The target is an acyl-CoA thioesterase from Micrococcales: MPSYTHRVRVPEIDNQGYVFNSRYLEIADAALTEFLRAGRLTLDALRISGFDPSVVETTVRYRLPAKLDDLLRVETQCVRVGVSSFEMSFEISRDEKPVATIRTVYVNVDPSTDRSRPMPEVVTDYLRGANEAHTAGTSHIPTATVLH

The starting design is a 93-residue minibinder: MSEERYIVSIYDAEENSALQTGIPVPKEEAIEIAKKHGVKLNENRELLLLSFDKNKKLRVIVLKPSSEKIKEEAKEFLKKIFPDYDVIFEDEN

Computed backbone of the complex, before any changes:
């Protein structure tokens, strides 16, 4: 499972309505980028292929404070994969203590129409494979796929 | 002139955690969003609206009070999580 280290910065309060959410959006954006990079998928290259995710919803569950210059470990999981949407979970810890959990729903958007569109198969394959590996653990015997 | 904006939060006393969802919106819109979340609350949870401002004040409105004990625990939790903010509860009856 990919992880990434984030250093907490003092937020600039230029837009008081969004200071809190922008910090967590930045963490989630960086973590998603690293998660895709671990699968050899870069957002720049994927945008050309029709993958342009937009945040629809972000939920943060707080447990412990984060302070300036804290080093946070962010463990990233794909928890749901749809046709045009997916949900990621970002588990944030400091010194192996839970700090927060971010859940973000993304929709793949066609920037020319601002409407949702199906994700490229290479992306859904990666997200589904990552989700299955997280839940399954191992496979001891190759199994022929059986359609139900 | 600018209208204060609020975000919906749920304090959970059993987990000693707070869930925050959505983006800051005007108070009446936040109340409507909170109504959608309130149907699943139990007595160990406080449904809150949070407003953060430039003067490092965190204004808190309690929409569905459970008990004064849990309300005080929520206050202490918010002070812990947001140590740079002066936490102010506005609707204390």
């Amino acid at each position: 499972m990919p992880s990434y280290t984030h250093r907490v910065r003092v937020p600039e309060i230029d837009n008081q309505g969004y200071v809190f959410n922008s910090r967590y959006l930045e963490i989630a954006d960086a973590a998603l980028t690293e998660f895709l990079r671990a699968g050899r998928l870069t957002l720049d290259a994927l945008r050309i292929s029709g993958f342009d995710p937009s945040v629809v919803e972000t939920t943060v569950r707080y447990r412990l404070p984060a302070k300036l210059d804290d080093l946070l470990r962010v463990e990233t999981q794909c928890v749901r994969v749809g046709v045009s949407s997916f949900e990621m979970s970002f588990e944030i810890s400091r010194d192996e203590k839970p700090v927060a959990t971010i859940r973000t729903v993304y929709v793949n958007v066609d920037p020319s129409t601002d409407r949702s569109r199906p994700m490229p198969e290479v992306v859904t394959d990666y997200l589904r494979g990552a989700n299955e590996a997280h839940t399954a653990g191992t496979s001891h015997i190759p199994t022929a796929t059986v359609l139900h | 002139m600018s209208e204060e904006r609020y975000i919906v939060s749920i304090y959970d006393a059993e987990e000693n955690s707070a869930l925050q969802t959505g983006i800051p919106v005007p108070k009446e819109e936040a109340i409507e969003i909170a109504k959608k979340h309130g149907v699943k609350l139990n007595e160990n949870r406080e449904l809150l609206l949070l407003s953060f401002d430039k003067n490092k004040k965190l204004r808190v409105i309690v929409l569905k009070p459970s008990s004064e004990k849990i309300k005080e625990e929520a206050k202490e939790f918010l002070k812990k999580i947001f140590p740079d903010y002066d936490v102010i509860f506005e609707d204390e009856n």

The site centres on a target strand running from T58 to Y62, which pairs through backbone hydrogen bonds with the binder's second strand. The target loop R63 to P65 meets the binder's second helix, and target residues including Y18, F20 and N21 flank the site.

All structures here, and all judgments of whether binding rises or falls, are computed rather than measured. Each design is made from the template, the best design so far, and compared with it. Residues belong to the binder unless labelled as the target's.

## Design 1: G22K+I23R

In the loop after strand 2, G22 makes a backbone hydrogen bond with target T58, and I23 grazes target N21. Swapping in G22K+I23R is predicted to weaken binding, so the template stays. No reliable bound structure emerges, but two long, charged side chains may disturb the end of the strand pairing.

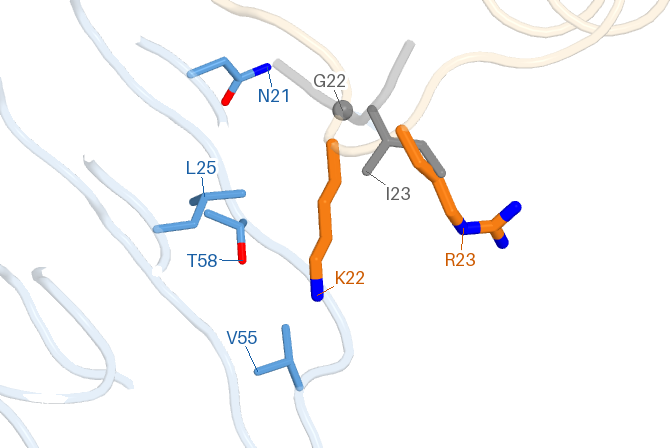
G22K+I23R near target N21, L25 and T58, with old side chains gray, new ones orange and target residues blue. Only one of the repeated predictions is pictured each time, with dashes for its possible hydrogen bonds; only those that persist from model to model count as bonds in the text.

## Design 2: P83G

Loop residue P83 has no lasting contact with the target. The P83G change seems to help, and this design becomes the template. Glycine makes no lasting contact either, so contacts do not explain the gain; a more flexible loop may let neighbouring I81 and F82 settle better.

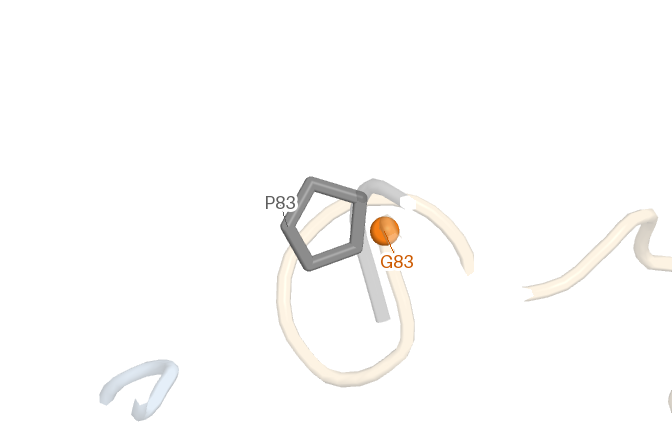
P83G, with no target residue near enough to show.

## Design 3: E15D+A18S+F52H+F77L

E15 forms a salt bridge with target R61, A18 pairs with the backbone of target Y62, and F52 and F77 rest against target F20 and Y62, respectively. With these substitutions, the binder is predicted to bind far less tightly. Its placement becomes uncertain. Losing two phenylalanines could cost hydrophobic contact, though no one substitution can be blamed.

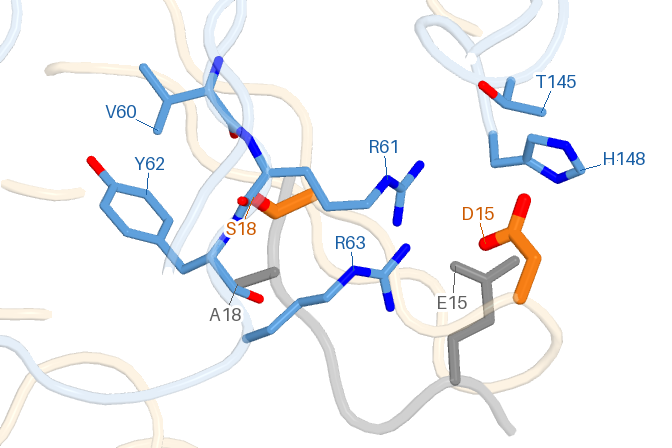
A18S and E15D, laid onto the template's pose, near target R61, Y62 and R63.

## Design 4: I10Q+A18L+L19Q+K54H

On strand 2, A18 pairs with target Y62 and L19 lies against target T59 and R61. Loop residue K54 touches target N15 and G17, while I10 has no stable contact. Swapping in all four is expected to strengthen binding, giving a new template.

L18 keeps the backbone bond and adds side-chain contact with target Y62, and Q19 adds a hydrogen bond to target R61. Either could contribute. Q10 and H54 do not engage the target steadily.

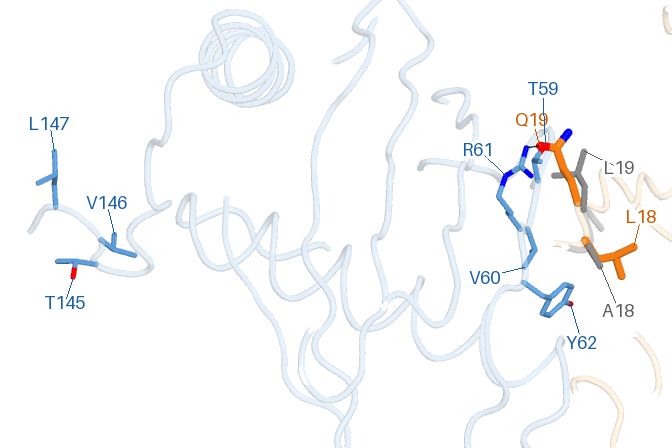
L19Q and A18L beside target T59, R61 and Y62.

## Design 5: E15G+D84N

Both positions lie in loops: E15 forms salt bridges with target R61 and R63, while D84 has no regular partner. The E15G+D84N change seems to hurt badly. The complex cannot be modelled with confidence, and loss of the acid facing the two arginines is a plausible cause.

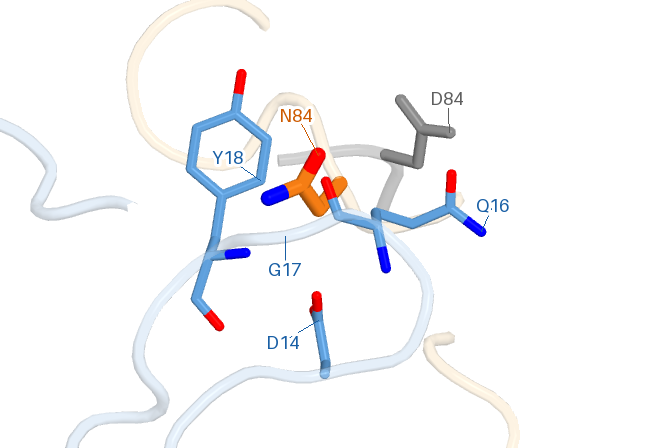
D84N, laid onto the template's pose, near target D14, Q16 and Y18.

## Design 6: E15K+N16A+L18F+I81M

E15 pairs with both target arginines, N16 brushes target Y62 and R63, L18 contacts target Y62, and I81 on helix 2 nestles against target Y62, L64 and P65. With these substitutions, predicted binding is much weaker. No dependable pose results. Lysine may be repelled by the arginines, but the other changes could matter too.

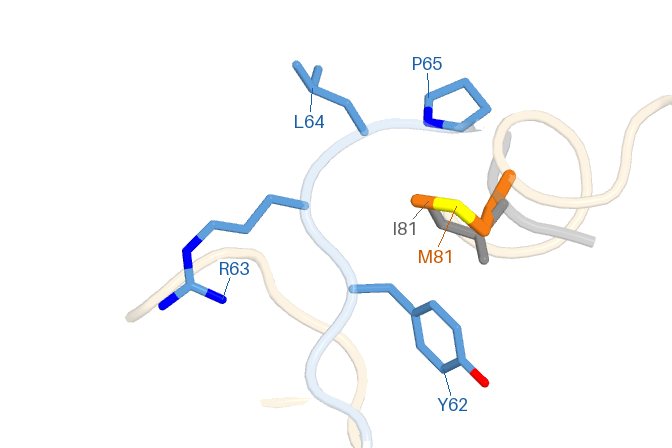
I81M beside target Y62, L64 and P65.

## Design 7: S17N+I81R

S17 on strand 2 hydrogen-bonds to target R61, and I81 covers the patch formed by target Y62, L64 and P65. Swapping in S17N+I81R is predicted to leave a far weaker binder. The new contacts are uncertain, but a charged arginine probably suits that nonpolar patch poorly.

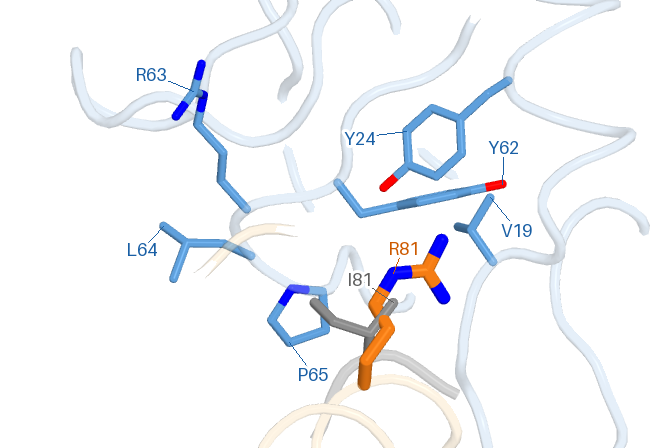
I81R, laid onto the template's pose, near target Y24, Y62, L64 and P65.

## Design 8: F77H

F77 on helix 2 leans on target Y62 and R63. The F77H change seems to hurt greatly, and alone it leaves the binder without a convincing placement. Histidine is smaller and more polar, which suggests that this position needs hydrophobic bulk and that a ring is not enough.

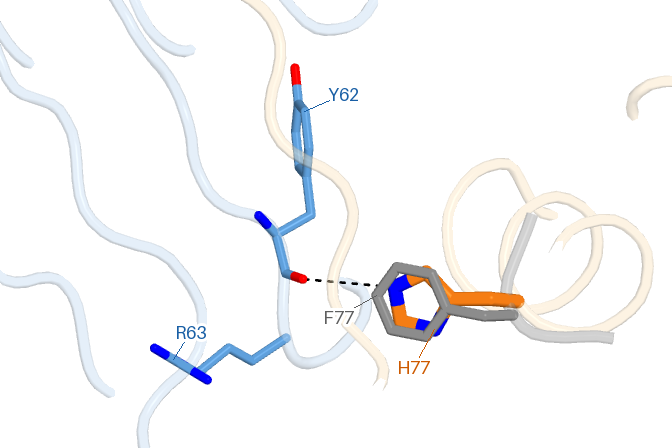
F77H beside target Y62 and R63.

## Design 9: S17R+Q19S+R45S+G83H

S17 and Q19 hydrogen-bond to target R61, R45 sits near that same positive charge, and G83 has no stable contact. With these substitutions, the modelled binder holds the target far less tightly.

R17 brings positive charge up to target R61 and R63, both hydrogen bonds disappear, and E15 loses its bridge to target R61. These costs probably outweigh any relief from removing R45.

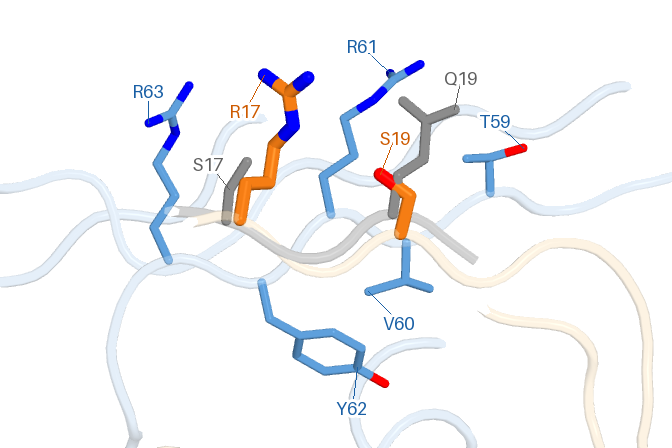
S17R and Q19S facing target T59, R61 and R63.

## Design 10: Q19L+T21I+D84K+D86E

On strand 2, Q19 hydrogen-bonds to target R61 and T21 to target T59; neither aspartate has a steady partner. Swapping in this set is predicted to give a stronger binder, which becomes the template.

L19 and I21 trade those hydrogen bonds for nonpolar contact with the same residues, K84 forms a salt bridge with target E12, and E86 stays free. The gain may come from the packing, the charge pair or both.

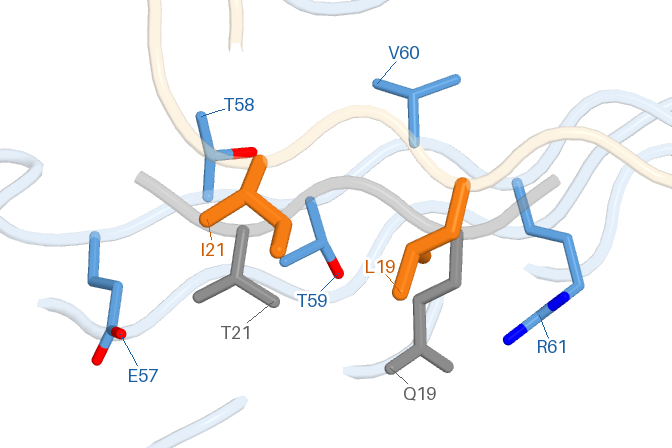
Q19L and T21I along target E57, T59 and R61.

## Design 11: L18A

L18 meets target Y62 with both backbone and side chain. The L18A change seems to hurt, so leucine stays. Alanine keeps the backbone bond but loses the side-chain contact, which suggests that covering the tyrosine is valuable in itself.

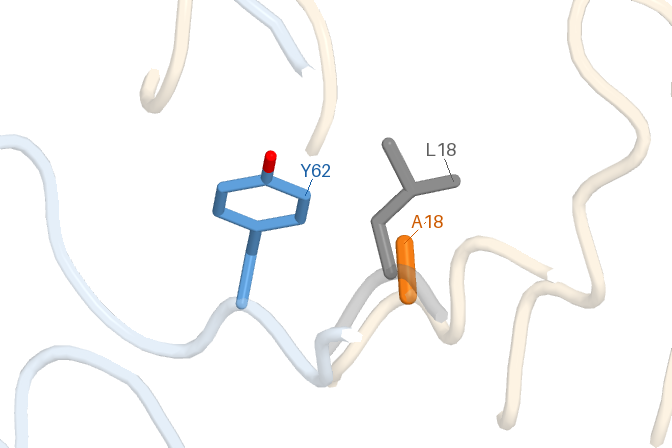
L18A beside target Y62.

## Design 12: E15A+K80A

E15 bridges target R61 and R63, and K80 on helix 2 rests against target P65. With E15A+K80A, the binder is expected to bind less tightly. A15 loses the salt bridges and A80 only skims the proline; either loss could be responsible.

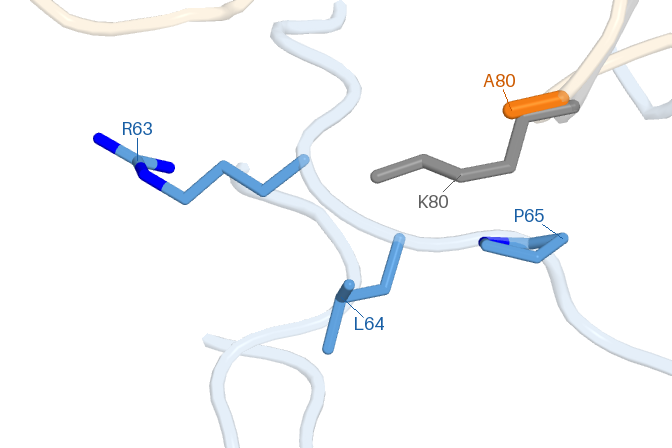
K80A near target R63, L64 and P65.

## Design 13: E15D+L18A+L19I+I21F

E15 pairs with the target arginines, while L18, L19 and I21 lie against target Y62, R61 and T59, respectively. Swapping in these four is predicted to weaken binding. D15, I19 and F21 keep the same partners, but A18 loses side-chain contact with the tyrosine. As design 11 suggests, that could be enough.

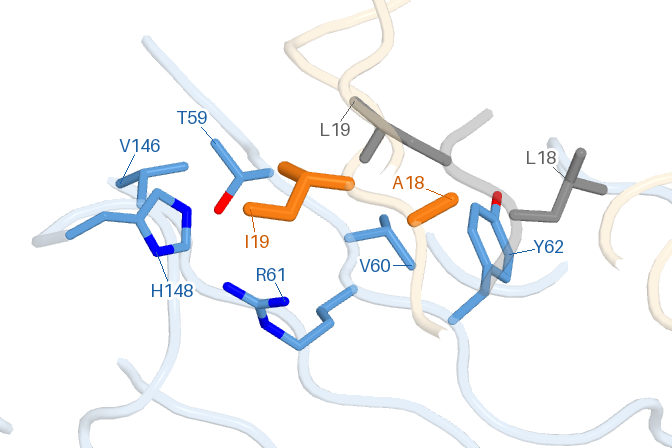
L19I and L18A beside target T59, R61 and Y62.

## Design 14: L18W+P24L+F82I+Y85M

L18 contacts target Y62, P24 target Y18, and F82 target F20 and Y62; Y85 has no lasting contact. The combined change seems to hurt severely. No trustworthy pose is found. Tryptophan may crowd the paired strands, or the other substitutions may unsettle the binder's shape.

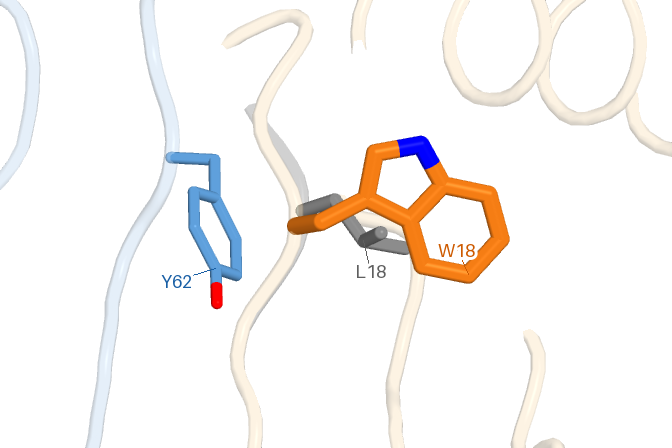
L18W beside target Y62.

## Design 15: K56G+F89K

In the template, neither K56 on strand 4 nor loop residue F89 touches the target consistently. With K56G+F89K, the binder is predicted to bind more tightly, and both substitutions are carried forward.

G56 just reaches target D14 and F20, and K89 stays free. Elsewhere Q20 gains contact with target V60, F77 regains contact with target Y62, and K84 makes a backbone hydrogen bond to target Q16, while I21 eases off target T59. The benefit may be indirect, through a small shift in how the binder sits.

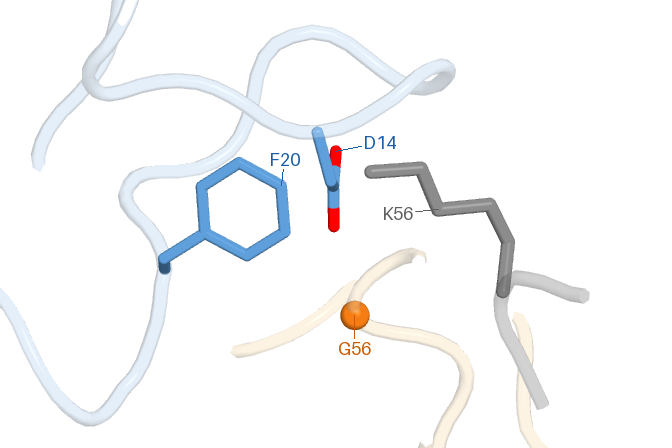
K56G near target D14 and F20, with the old binder laid onto the new pose.

## Design 16: I7V+S17H+Q20N+I81M

Q20 on strand 2 hydrogen-bonds to target N21 and Y62. I7 grazes target N21, S17 bonds to target R61, and I81 covers the nonpolar patch. Swapping in these substitutions is expected to weaken binding greatly.

H17 and M81 keep their partners. N20 keeps its backbone bond to target V60 but loses the other two hydrogen bonds, so its shorter reach is a likely contributor.

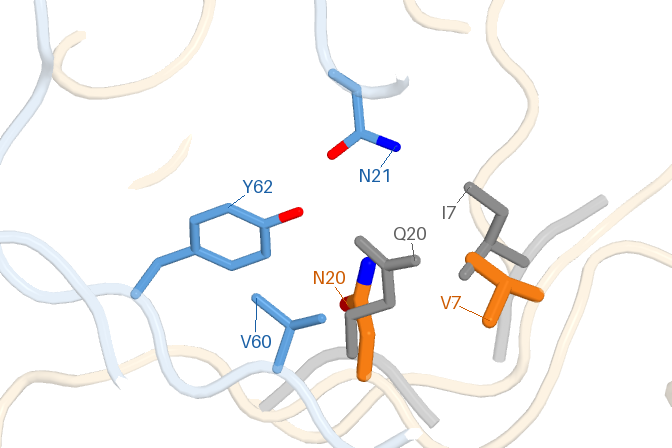
Q20N and I7V near target N21, V60 and Y62.

## Design 17: I81W

I81 sits against target Y62, L64 and P65. The I81W change seems to hurt a great deal. Tryptophan additionally reaches target Y24 and R63, but F77 and F82 come away from target Y62, and K84 loses its bond to target Q16. The large ring probably wins its contacts by displacing its neighbours.

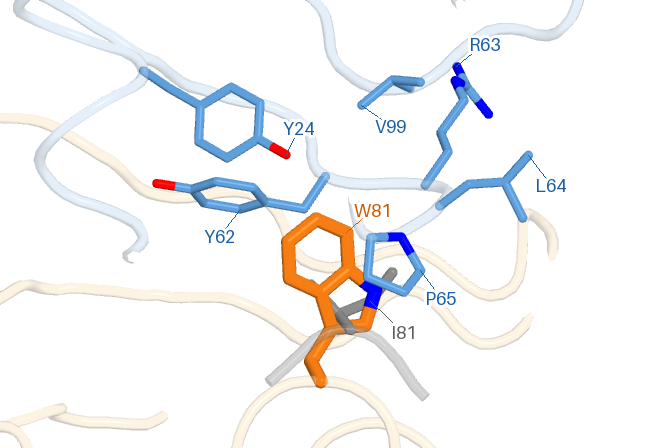
I81W among target Y24, Y62, R63, L64 and P65.

## Design 18: E15Q+I21M+F52E+I81L

E15 bridges to target R61, I21 lightly touches target T58 and T59, F52 on strand 3 meets target N21, and I81 covers the nonpolar patch. With these substitutions, computed binding is far weaker.

Q15 hydrogen-bonds to target R63 but forms no salt bridge, and E52 lies near the like charge of target D14. M21 contacts target T59 and L81 keeps the patch, yet F77 and F82 lose target Y62. Poorer charge matching and disturbed packing may both contribute.

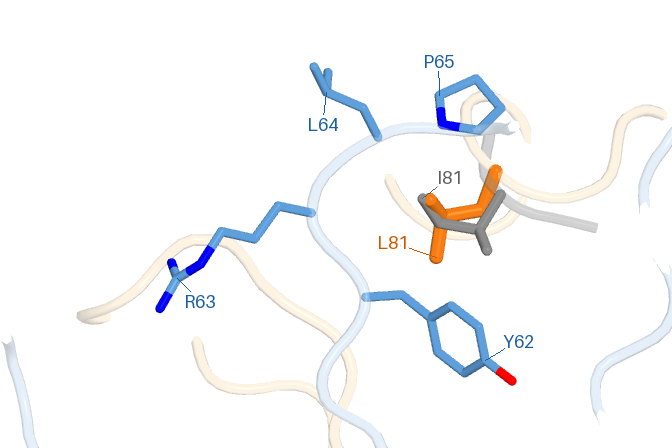
I81L beside target Y62, L64 and P65.

## What the target wants

The best binder is design 15, predicted to bind far better than the start. It carries I10Q+A18L+T21I+K54H+K56G+P83G+D84K+D86E+F89K, with position 19 back at leucine.

Its sequence is: MSEERYIVSQYDAEENSLLQIGIPVPKEEAIEIAKKHGVKLNENRELLLLSFDHNGKLRVIVLKPSSEKIKEEAKEFLKKIFGKYEVIKEDEN

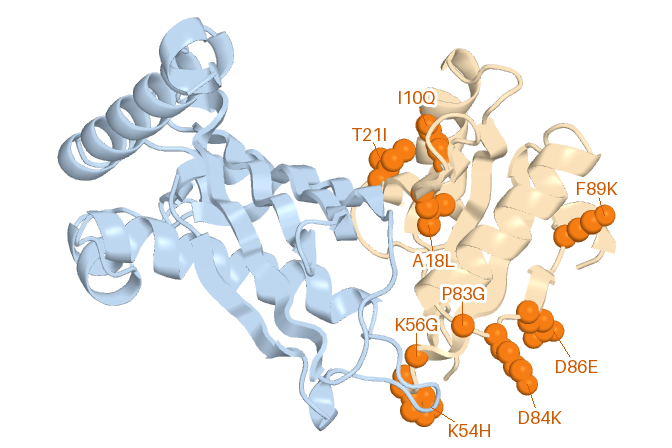
The whole complex, with the target pale blue, the binder pale orange and side chains that differ from the start as orange spheres.

The predictions favor a binder that pairs with the target strand, using the backbones of positions 18, 20 and 22 against target Y62, V60 and T58. Leucine is preferred to alanine at 18, and F77, I81 and F82 complete a hydrophobic cluster around target Y62. Glycine is preferred to proline at 83, just beyond it.

With less certainty, because these positions changed only alongside others, they favor an acid at 15, serine at 17 and leucine at 19 facing target R61, glutamine at 20 to reach target N21 and Y62, glycine at 22, phenylalanine at 52 and lysine at 84.

They argue against positive charge at 15 or 17 beside the target arginines, polar replacements in the hydrophobic cluster, and a side chain as bulky as tryptophan at 81, even though it touches more of the target.